# Reading a nanobody interface on the DM10 domain of NME7

The starting design is a nanobody that meets its target, the DM10 domain of human nucleoside diphosphate kinase homolog 7 (NME7), with all three of its binding loops, or CDRs.

Target sequence: HSERFVFIAEWYDPNASLLRRYELLFYPGDGSVEMHDVKNHRTFLKRTKYDNLHLEDLFIGNKVNVFSRQLVLIDYGDQYTARQLGSRK

Starting nanobody: EVQLVESGGGLVQPGGSLRLSCAASGFTISDSFMSWVRQAPGKGLEWIGRIGIGGYIHYNPSLKSLVTISRDNSKNTLYLQMNSLRAEDTATYYCAKAGPGSFRLYRLDGLDYWGQGTTVTVSS

The two are predicted to dock like this:
Amino acid sequence: HSERFVFIAEWYDPNASLLRRYELLFYPGDGSVEMHDVKNHRTFLKRTKYDNLHLEDLFIGNKVNVFSRQLVLIDYGDQYTARQLGSRK
Amino acid sequence: EVQLVESGGGLVQPGGSLRLSCAASGFTISDSFMSWVRQAPGKGLEWIGRIGIGGYIHYNPSLKSLVTISRDNSKNTLYLQMNSLRAEDTATYYCAKAGPGSFRLYRLDGLDYWGQGTTVTVSS
């Protein structure tokens, strides 16, 4: 049983000239990340450890890199995340 | 005390448009995930969509072309704009607030506070 935080993340796909949206899940207990494609309701990135994303990076408006993609965090993904992290800028 | 009061329902002709309002009190509407849900007579609940704290909106794909969700934070009010209404859109429409510790915001999950509803009747 592990705590997780969820954000809506946006990636500009330069090859398709499209904005793509993901749920970005971060698990602070082991530093793992997971991503789900919002439009298609399917896993885009299965849960995996990722050393270059940290809790302090997770606030609305911030740009974060997940592997080769720069994502903009545009909203919280659930009420728990908003309650726990909502005062950060 | 959390209260949600829907208004703006009534009788409308097919093809018509209607805007519903949900006045919130006891909390700041922009601090919570808010949803619209409807229930046609004799049917189950159908989730319409939700607006997140930062303003990102998720819609039920089957209704996306017919509805627009918005909010006015200065009035603490959530809106549902409905266009091109059909007889099957006859329903009681509810606004709902996510609970403070909700982990799951898939459609109807985690909606702890509901208004009394406003009834929309689409009839020729």
């Amino acid at each position: 049983h592990s705590e997780r935080f969820v954000f809506i993340a946006e990636w500009y796909d330069p090859n398709a000239s499209l904005l793509r949206r993901y749920e970005l899940l971060f698990y602070p207990g082991d530093g793992s990340v997971e991503m789900h494609d919002v439009k298609n309701h399917r896993t885009f990135l299965k849960r995996t450890k990722y050393d270059n994303l940290h809790l302090e990076d997770l606030f609305i408006g911030n740009k974060v890199n997940v592997f080769s993609r720069q994502l903009v965090l545009i909203d919280y993904g659930d009420q728990y995340t908003a309650r726990q992290l909502g005062s950060r800028k | 005390e959390v209260q949600l009061v829907e208004s703006g329902g009534g009788l409308v002709q097919p093809g018509g448009s209607l805007r519903l309002s949900c006045a919130a009190s006891g909390f700041t509407i922009s601090d919570s995930f808010m949803s619209w849900v409807r229930q046609a007579p004799g049917k189950g609940l159908e989730w319409i969509g939700r607006i997140g704290i930062g303003g990102y909106i998720h819609y039920n794909p089957s209704l996306k072309s017919l509805v627009t969700i918005s909010r006015d934070n200065s009035k603490n009010t959530l809106y549902l704009q409905m266009n091109s209404l059909r007889a099957e859109d006859t329903a009681t429409y509810y606004c709902a607030k996510a609970g403070p510790g909700s982990f799951r915001l898939y459609r109807l999950d985690g909606l702890d506070y509901w208004g009394q509803g406003t009834t929309v009747t689409v009839s020729s």

Residues are numbered sequentially along each chain, with no antibody scheme. In CDR1, Asp31, Ser32 and Phe33 hydrogen-bond to target Gln79, which sits in a helix, and Phe33 lies along the target from Tyr76 to Gln79. In CDR2, the backbone from Gly54 to Tyr56 hydrogen-bonds to target Asp75, while Ile53 rests on target Tyr76 and Tyr56 covers target Ile8 and Arg21. CDR3 leans on target Asp78, Gln79 and Tyr80, and its Arg104 sits near another positive charge, target Arg4.

All structures here are computed, and each binding outcome is predicted from the modeled interface, not measured. Every mutant is built on and compared with the current lead, initially the starting design.

## The loops around target Asp75 and Gln79

Problem: What does D31H/H58W do, with new rings in CDR1 and CDR2?

Solution: Predicted affinity is about the same. Trp58 settles against target Ile8, which His58 only grazes, but His31 loses the backbone hydrogen bond to target Gln79. Other bonds to that glutamine move from CDR1 to CDR3, so gains and losses may cancel. Neither mutation is kept.

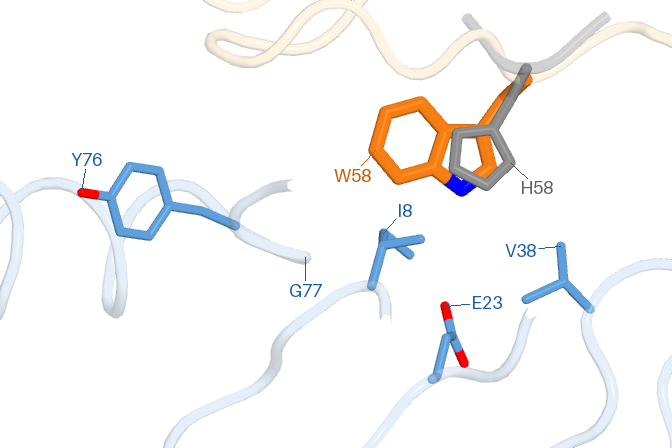
H58W near target Ile8 and Val38, with the old side chain gray, the new one orange and target residues blue. Here and below, any dashes link polar atoms that lie close in one sampled model; the text counts only contacts that most of the models share.

Problem: How does G52S/I53V/F103Y fare?

Solution: It ranks far worse. In the lead, Gly52 skims target Asp75, Ile53 meets target Tyr76, and Phe103 rests on target Tyr80. Each mutation is chemically modest, yet the model cannot place the mutant reliably, leaving the cause unknown.

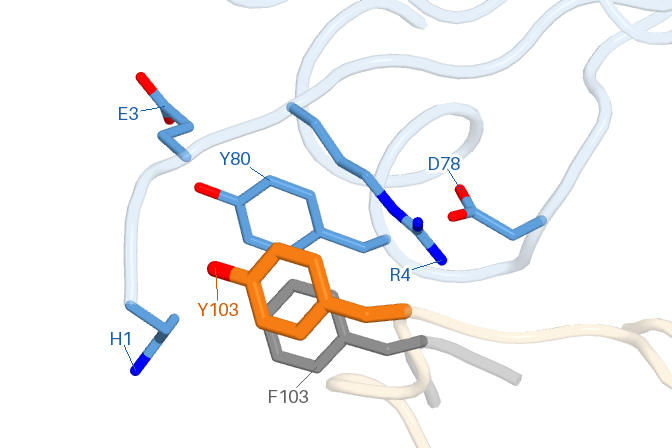
F103Y with target Arg4, Asp78 and Tyr80.

Problem: What about H58Y alone, in CDR2?

Solution: Predicted affinity is lower. His58 lightly brushes target Ile8 and Val38, and a larger ring might seem a natural match for those hydrophobic side chains. The mutant has no dependable pose, however, so contacts cannot explain the decline.

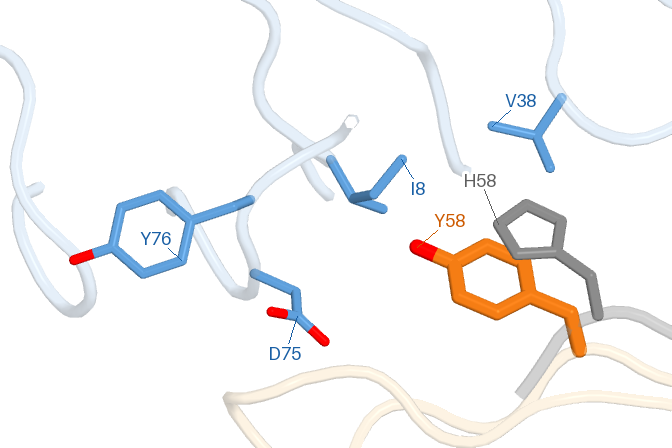
H58Y beside target Ile8, Val38, Asp75 and Tyr76.

Problem: What follows from F33Y/Y56W/L105K, one mutation in each loop?

Solution: By the model, this mutant is far less likely to bind. It enlarges rings already fitted against the target, Phe33 along target Tyr76 to Gln79 and Tyr56 over target Ile8 and Arg21. It also puts a positive charge where Leu105 touches target Asp78. Crowding is possible, but the pose is too uncertain to tell.

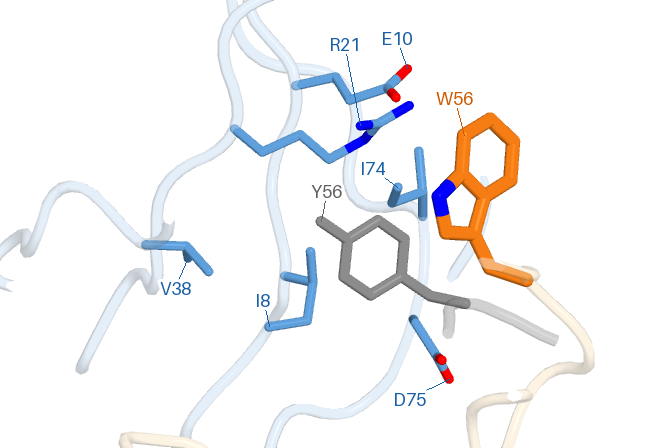
Y56W among target Ile8, Arg21, Ile74 and Asp75.

## CDR3, the target helix and the neighboring strands

Problem: How does the complex respond to I53V/P100E/G101Y?

Solution: Predicted affinity is far higher, and this mutant becomes the current lead. Pro100 and Gly101 hardly engage the target. Glu100, by contrast, nestles against target Gln79 and Tyr80, bonds to them backbone to backbone, and forms a salt bridge with target Arg83. Tyr101 lies against target Tyr80 and hydrogen-bonds through its backbone to target Arg4. Val53 keeps target Tyr76 and adds Ala82.

The pose shifts too: Phe103 leaves target Tyr80 for a strand surface that includes target Val6, Glu23 and Leu25. CDR3 now grips both helix and strands, which plausibly explains the gain, though no single mutation can take the credit.

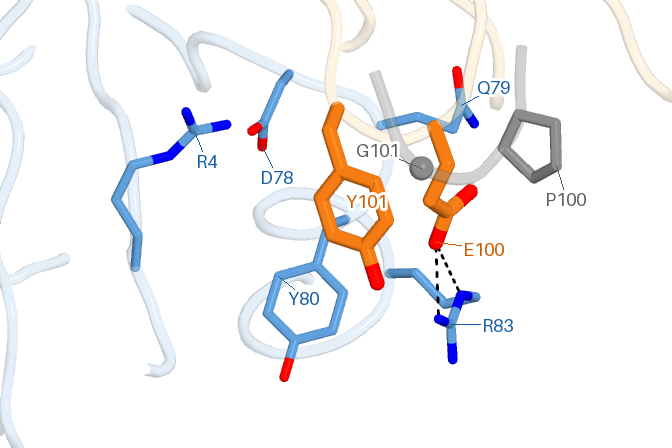
P100E/G101Y with target Arg4, Gln79, Tyr80 and Arg83, the old binder laid onto the new pose.

Problem: Farther along CDR3, what does Y106D change?

Solution: It ranks slightly better and is carried forward. Tyr106 simply rests against target His41, whereas Asp106 keeps that contact and adds a hydrogen bond. A carboxylate is a good acceptor for a histidine NH, which may account for the small gain.

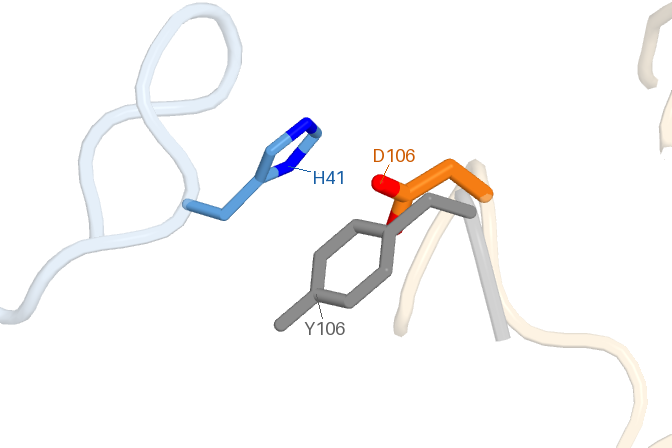
Y106D next to target His41.

Problem: Where does E100P/F103Y leave the design?

Solution: Predicted affinity is lower. Proline has neither a charge nor a backbone NH, and position 100 loses its salt bridge to target Arg83 and its backbone bonds to target Gln79 and Tyr80. Tyr103 sits on target Tyr80 instead of the strands, while Tyr101 loses its hold there. The loop seems to slip back toward its starting arrangement.

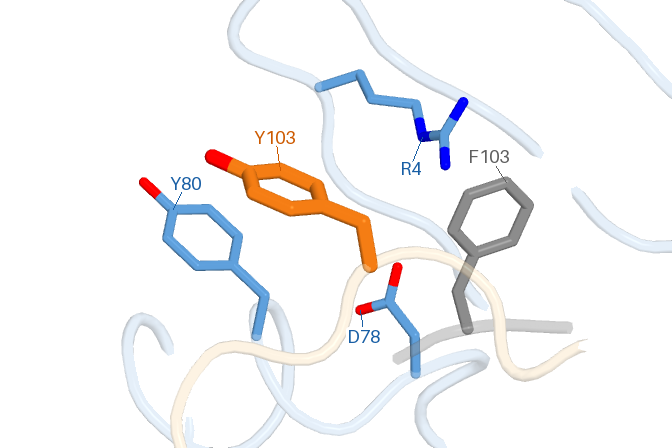
F103Y with target Arg4, Asp78 and Tyr80, the old binder superimposed on the new pose.

Problem: What does E100H do by itself?

Solution: It is predicted to destabilize the complex. His100 still touches and hydrogen-bonds to target Arg83, but the salt bridge and the backbone bonds to target Gln79 and Tyr80 disappear. This lone mutation shows that the model prefers glutamate here, perhaps because charge pairing helps seat the backbone against the helix.

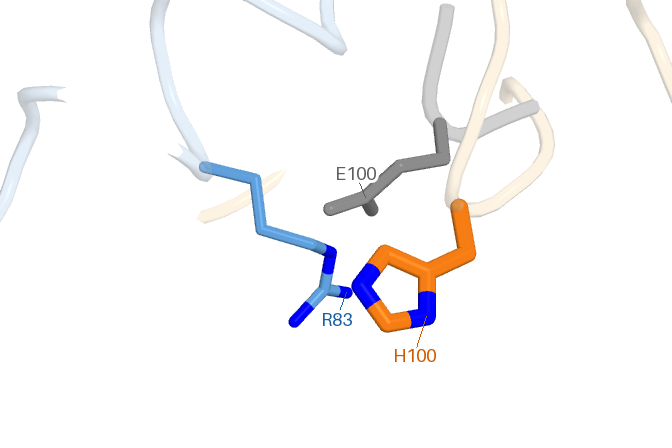
E100H beside target Arg83, the old binder overlaid on the new pose.

Problem: How does F33S/H58R/E100Y compare?

Solution: It ranks far worse. Tyr100 preserves the backbone bonds to the helix but cannot form the salt bridge with target Arg83. Little Ser33 gives up the phenylalanine's contact with target Tyr76 through Gln79, and Arg58 trades contact with target Val38 for a like charge near target Arg21. New salt bridges elsewhere, including binder Asp31 to target Arg83, apparently fail to compensate.

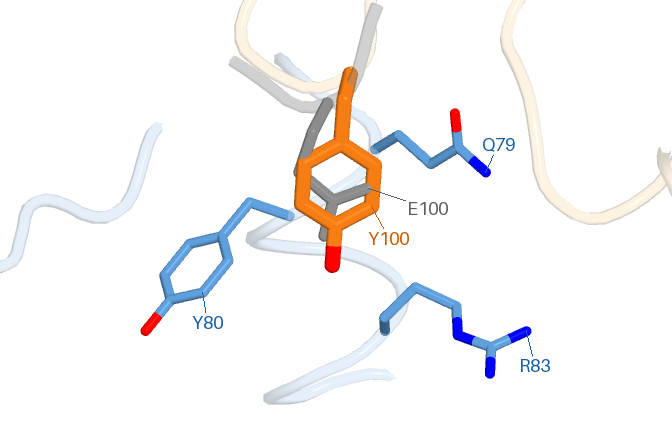
E100Y with target Gln79, Tyr80 and Arg83.

Problem: What is the effect of F103Y/D106K in CDR3?

Solution: The model finds binding far less likely. In the lead, Phe103 nestles among target Arg4, Val6, Glu23, Leu25 and His36, and Asp106 bonds to target His41. The mutant adds a hydroxyl at the first site and reverses the charge at the second. Without a trustworthy pose, their effects cannot be traced.

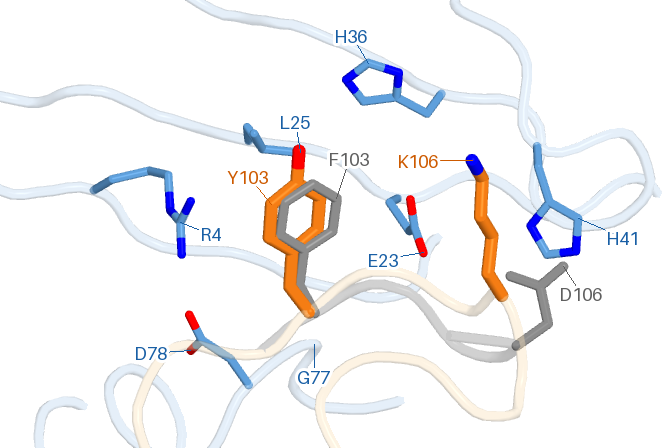
F103Y/D106K with target Glu23, Leu25, His36 and His41.

## CDR2 and CDR3 across the target strands

Problem: What happens to CDR2 with G55M/Y56H?

Solution: The ranking is essentially unchanged, and the lead stays. Both positions lose their backbone bonds to target Asp75. Met55 finds no steady partner, and His56 touches only that aspartate, releasing target Ile8, Arg21 and Ile74. Binder Arg50 gains a salt bridge to target Asp75 and a bond to the backbone of target Tyr76, which may offset the losses.

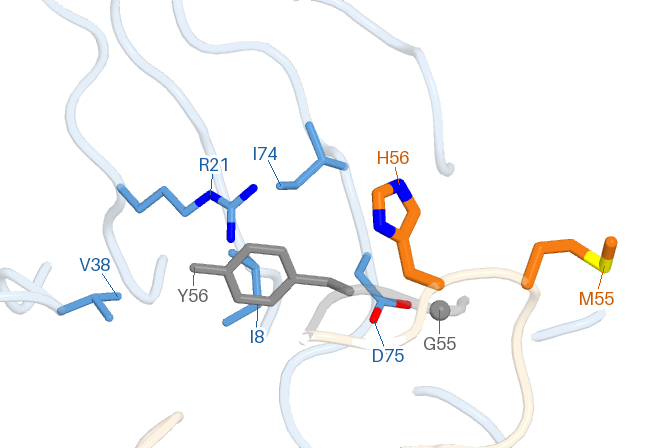
G55M/Y56H near target Ile8, Arg21, Ile74 and Asp75.

Problem: What does D106H do opposite target His41?

Solution: Predicted affinity holds about level, so Asp106 remains. His106 both touches and hydrogen-bonds to target His41, as aspartate does. This suggests that a suitably placed polar group matters more here than a negative charge.

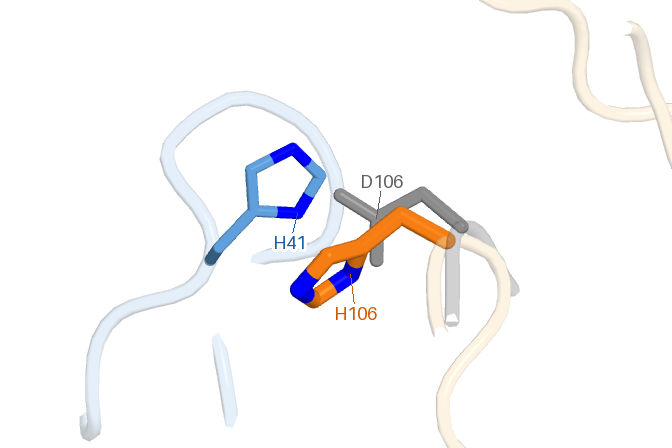
D106H beside target His41.

Problem: How does V53L/E100N/Y101S turn out?

Solution: Predicted affinity is far lower. Leu53 retains the contacts with target Tyr76 and Ala82, so suspicion falls on CDR3. Neutral Asn100 and small Ser101 only skim the target helix, giving up the salt bridge, backbone bonds and aromatic contact. Binder Phe103 also loses touch with target Arg4 and Val6.

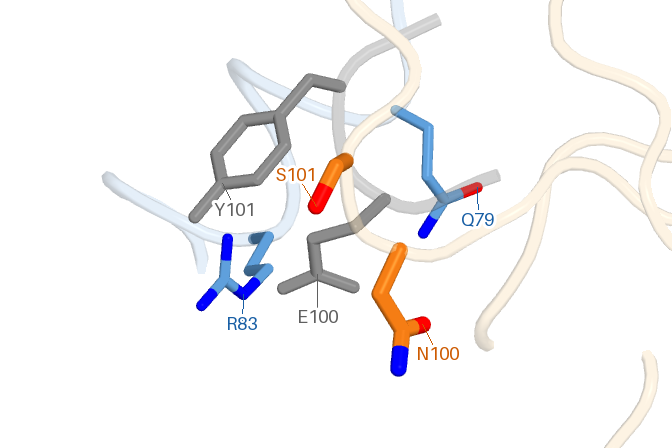
E100N/Y101S with target Gln79 and Arg83, the old binder laid over the new pose.

Problem: What comes of Y56F/E100M/R104S?

Solution: This mutant ranks worse. Phe56 keeps the tyrosine's contacts and adds target Val38, making it an unlikely cause. Met100 touches target Arg83 without pairing with its charge and loses the backbone bonds to the helix. Ser104 gives up the arginine's contact with target His36, and the pose shifts. Either CDR3 mutation could contribute.

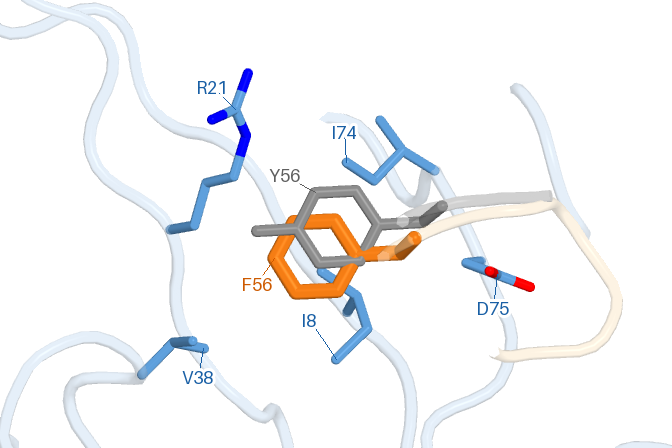
Y56F among target Ile8, Arg21, Val38, Ile74 and Asp75.

Problem: How does CDR2 respond to G52R/H58I?

Solution: The pair is predicted to destabilize the complex greatly. Where Gly52 makes little contact, Arg52 reaches target Ile8 and forms a salt bridge with target Glu23. But Ile58 only grazes target Val38, and backbone bonds vanish from Gly54 to target Asp75 and from Asp31 to target Gln79. Accommodating the long arginine may cost more than its salt bridge returns.

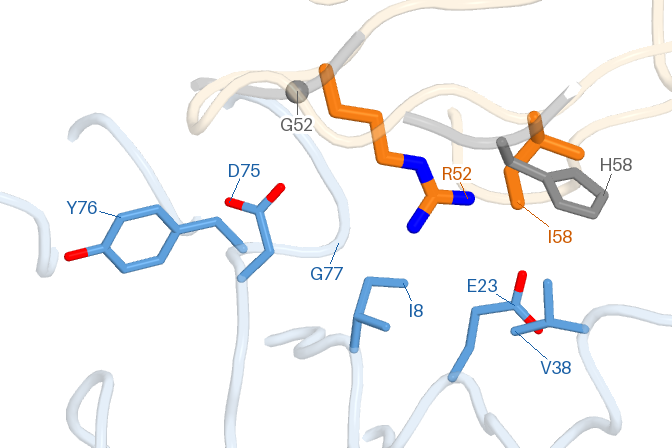
G52R/H58I with target Ile8, Glu23, Val38 and Asp75.

Problem: What does the model make of V53K/Y56H/Y101W?

Solution: It rates binding far less likely. Lysine brings a charge to where Val53 meets the largely nonpolar target Tyr76 and Ala82. Histidine shrinks the ring over target Ile8, and tryptophan enlarges the one against target Tyr80. No reliable pose emerges to show which matters.

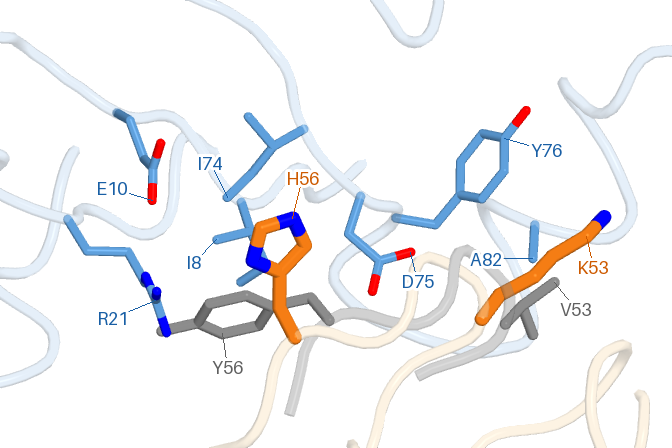
V53K/Y56H near target Ile8, Arg21, Asp75, Tyr76 and Ala82.

## The surface from target His36 to Gln79

Problem: What results from F33L/F103Y, in CDR1 and CDR3?

Solution: Predicted affinity is higher, and both mutations enter the current lead. Leu33 covers less than phenylalanine, keeping target Asp78 and Gln79, but gains a backbone bond to the latter. Tyr103 retains the phenylalanine's contacts and adds a hydrogen bond to target His36, as its hydroxyl allows. Binder Tyr56 also gains a bond to target Arg21.

Earlier mutants containing F103Y all rank below their leads, so its value may depend on the mutations around it. Neither change is tested alone.

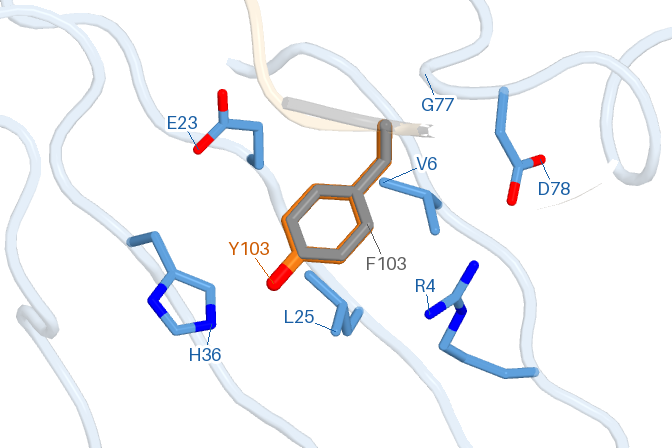
F103Y among target Arg4, Val6, Glu23, Leu25 and His36.

Problem: How do the polar replacements in G52N/E100Q/D106T fare?

Solution: The mutant ranks far worse. Asn52 gains a bond to the backbone of target Tyr76, but Thr106 lets go of target His41 and the pose shifts. Gln100, close to glutamate in shape but uncharged, merely rests against target Arg83, without the salt bridge or backbone bonds. That fits a role for the charge, although the other mutations may share the blame.

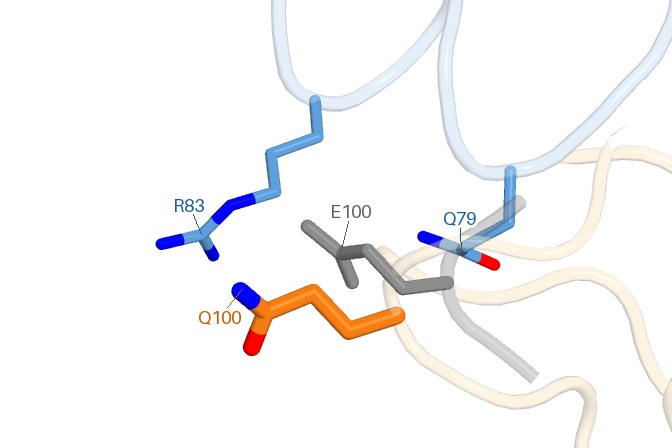
E100Q with target Gln79 and Arg83, the old binder superimposed on the new pose.

Problem: What happens when V53I/E100P/Y103F restores three starting residues?

Solution: Predicted affinity is far lower, and the lead stands. Ile53 keeps the valine's contacts and adds target Gln79. Pro100 retains backbone bonds to the helix in this model, but loses the close packing and the salt bridge to target Arg83. Phe103 loses target His36, and binder Leu33 loses target Gln79. These losses probably add up.

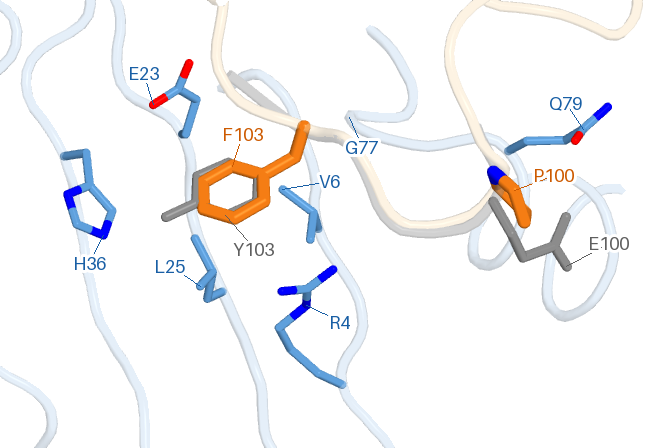
E100P/Y103F with target Arg4, Glu23, His36 and Gln79.

## What this target wants from a binder

The best design overall carries F33L/I53V/P100E/G101Y/F103Y/Y106D. It ranks far better than the start, and its interface is predicted with confidence.

Final nanobody: EVQLVESGGGLVQPGGSLRLSCAASGFTISDSLMSWVRQAPGKGLEWIGRIGVGGYIHYNPSLKSLVTISRDNSKNTLYLQMNSLRAEDTATYYCAKAGEYSYRLDRLDGLDYWGQGTTVTVSS

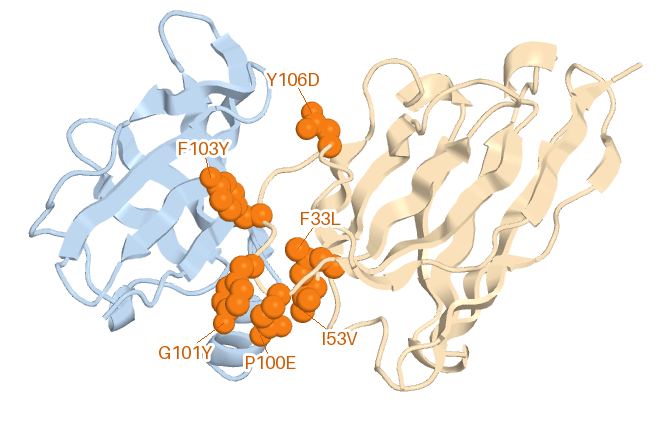
The whole final complex, with the target pale blue, the binder pale orange and side chains that differ from the start as orange spheres.

The predictions favor a CDR3 that spans the target's helix and strands. The clearest preference is glutamate at binder position 100, pairing with target Arg83 while its backbone bonds to target Gln79 and Tyr80. Every mutant that replaces it ranks worse or far worse. Tyr101 against target Tyr80 and an aromatic ring at 103 over target Val6, Glu23 and Leu25 complete the arrangement, with Tyr103 also bonding to target His36, though their support comes from combined mutations. At binder position 106, aspartate offers a slight gain opposite target His41, and histidine does about as well.

In the other loops, the favored design has hydrophobic side chains of modest size: Leu33 against target Asp78 and Gln79, and Val53 against target Tyr76 and Ala82. The CDR2 backbone holds target Asp75, and Tyr56 covers target Ile8, Arg21 and Ile74, although G55M/Y56H shows some room for alternatives.

The predictions argue against removing the charge at binder position 100 and against tyrosine at 58. More tentatively, since these mutations only come in groups, they discourage replacing Gly52, shrinking 33 or 101 to serine, and placing positive charges at 53, 58, 105 or 106. They give little reward for a new hydrogen bond or salt bridge when the loops lose their existing hold on target Asp75 and the helix.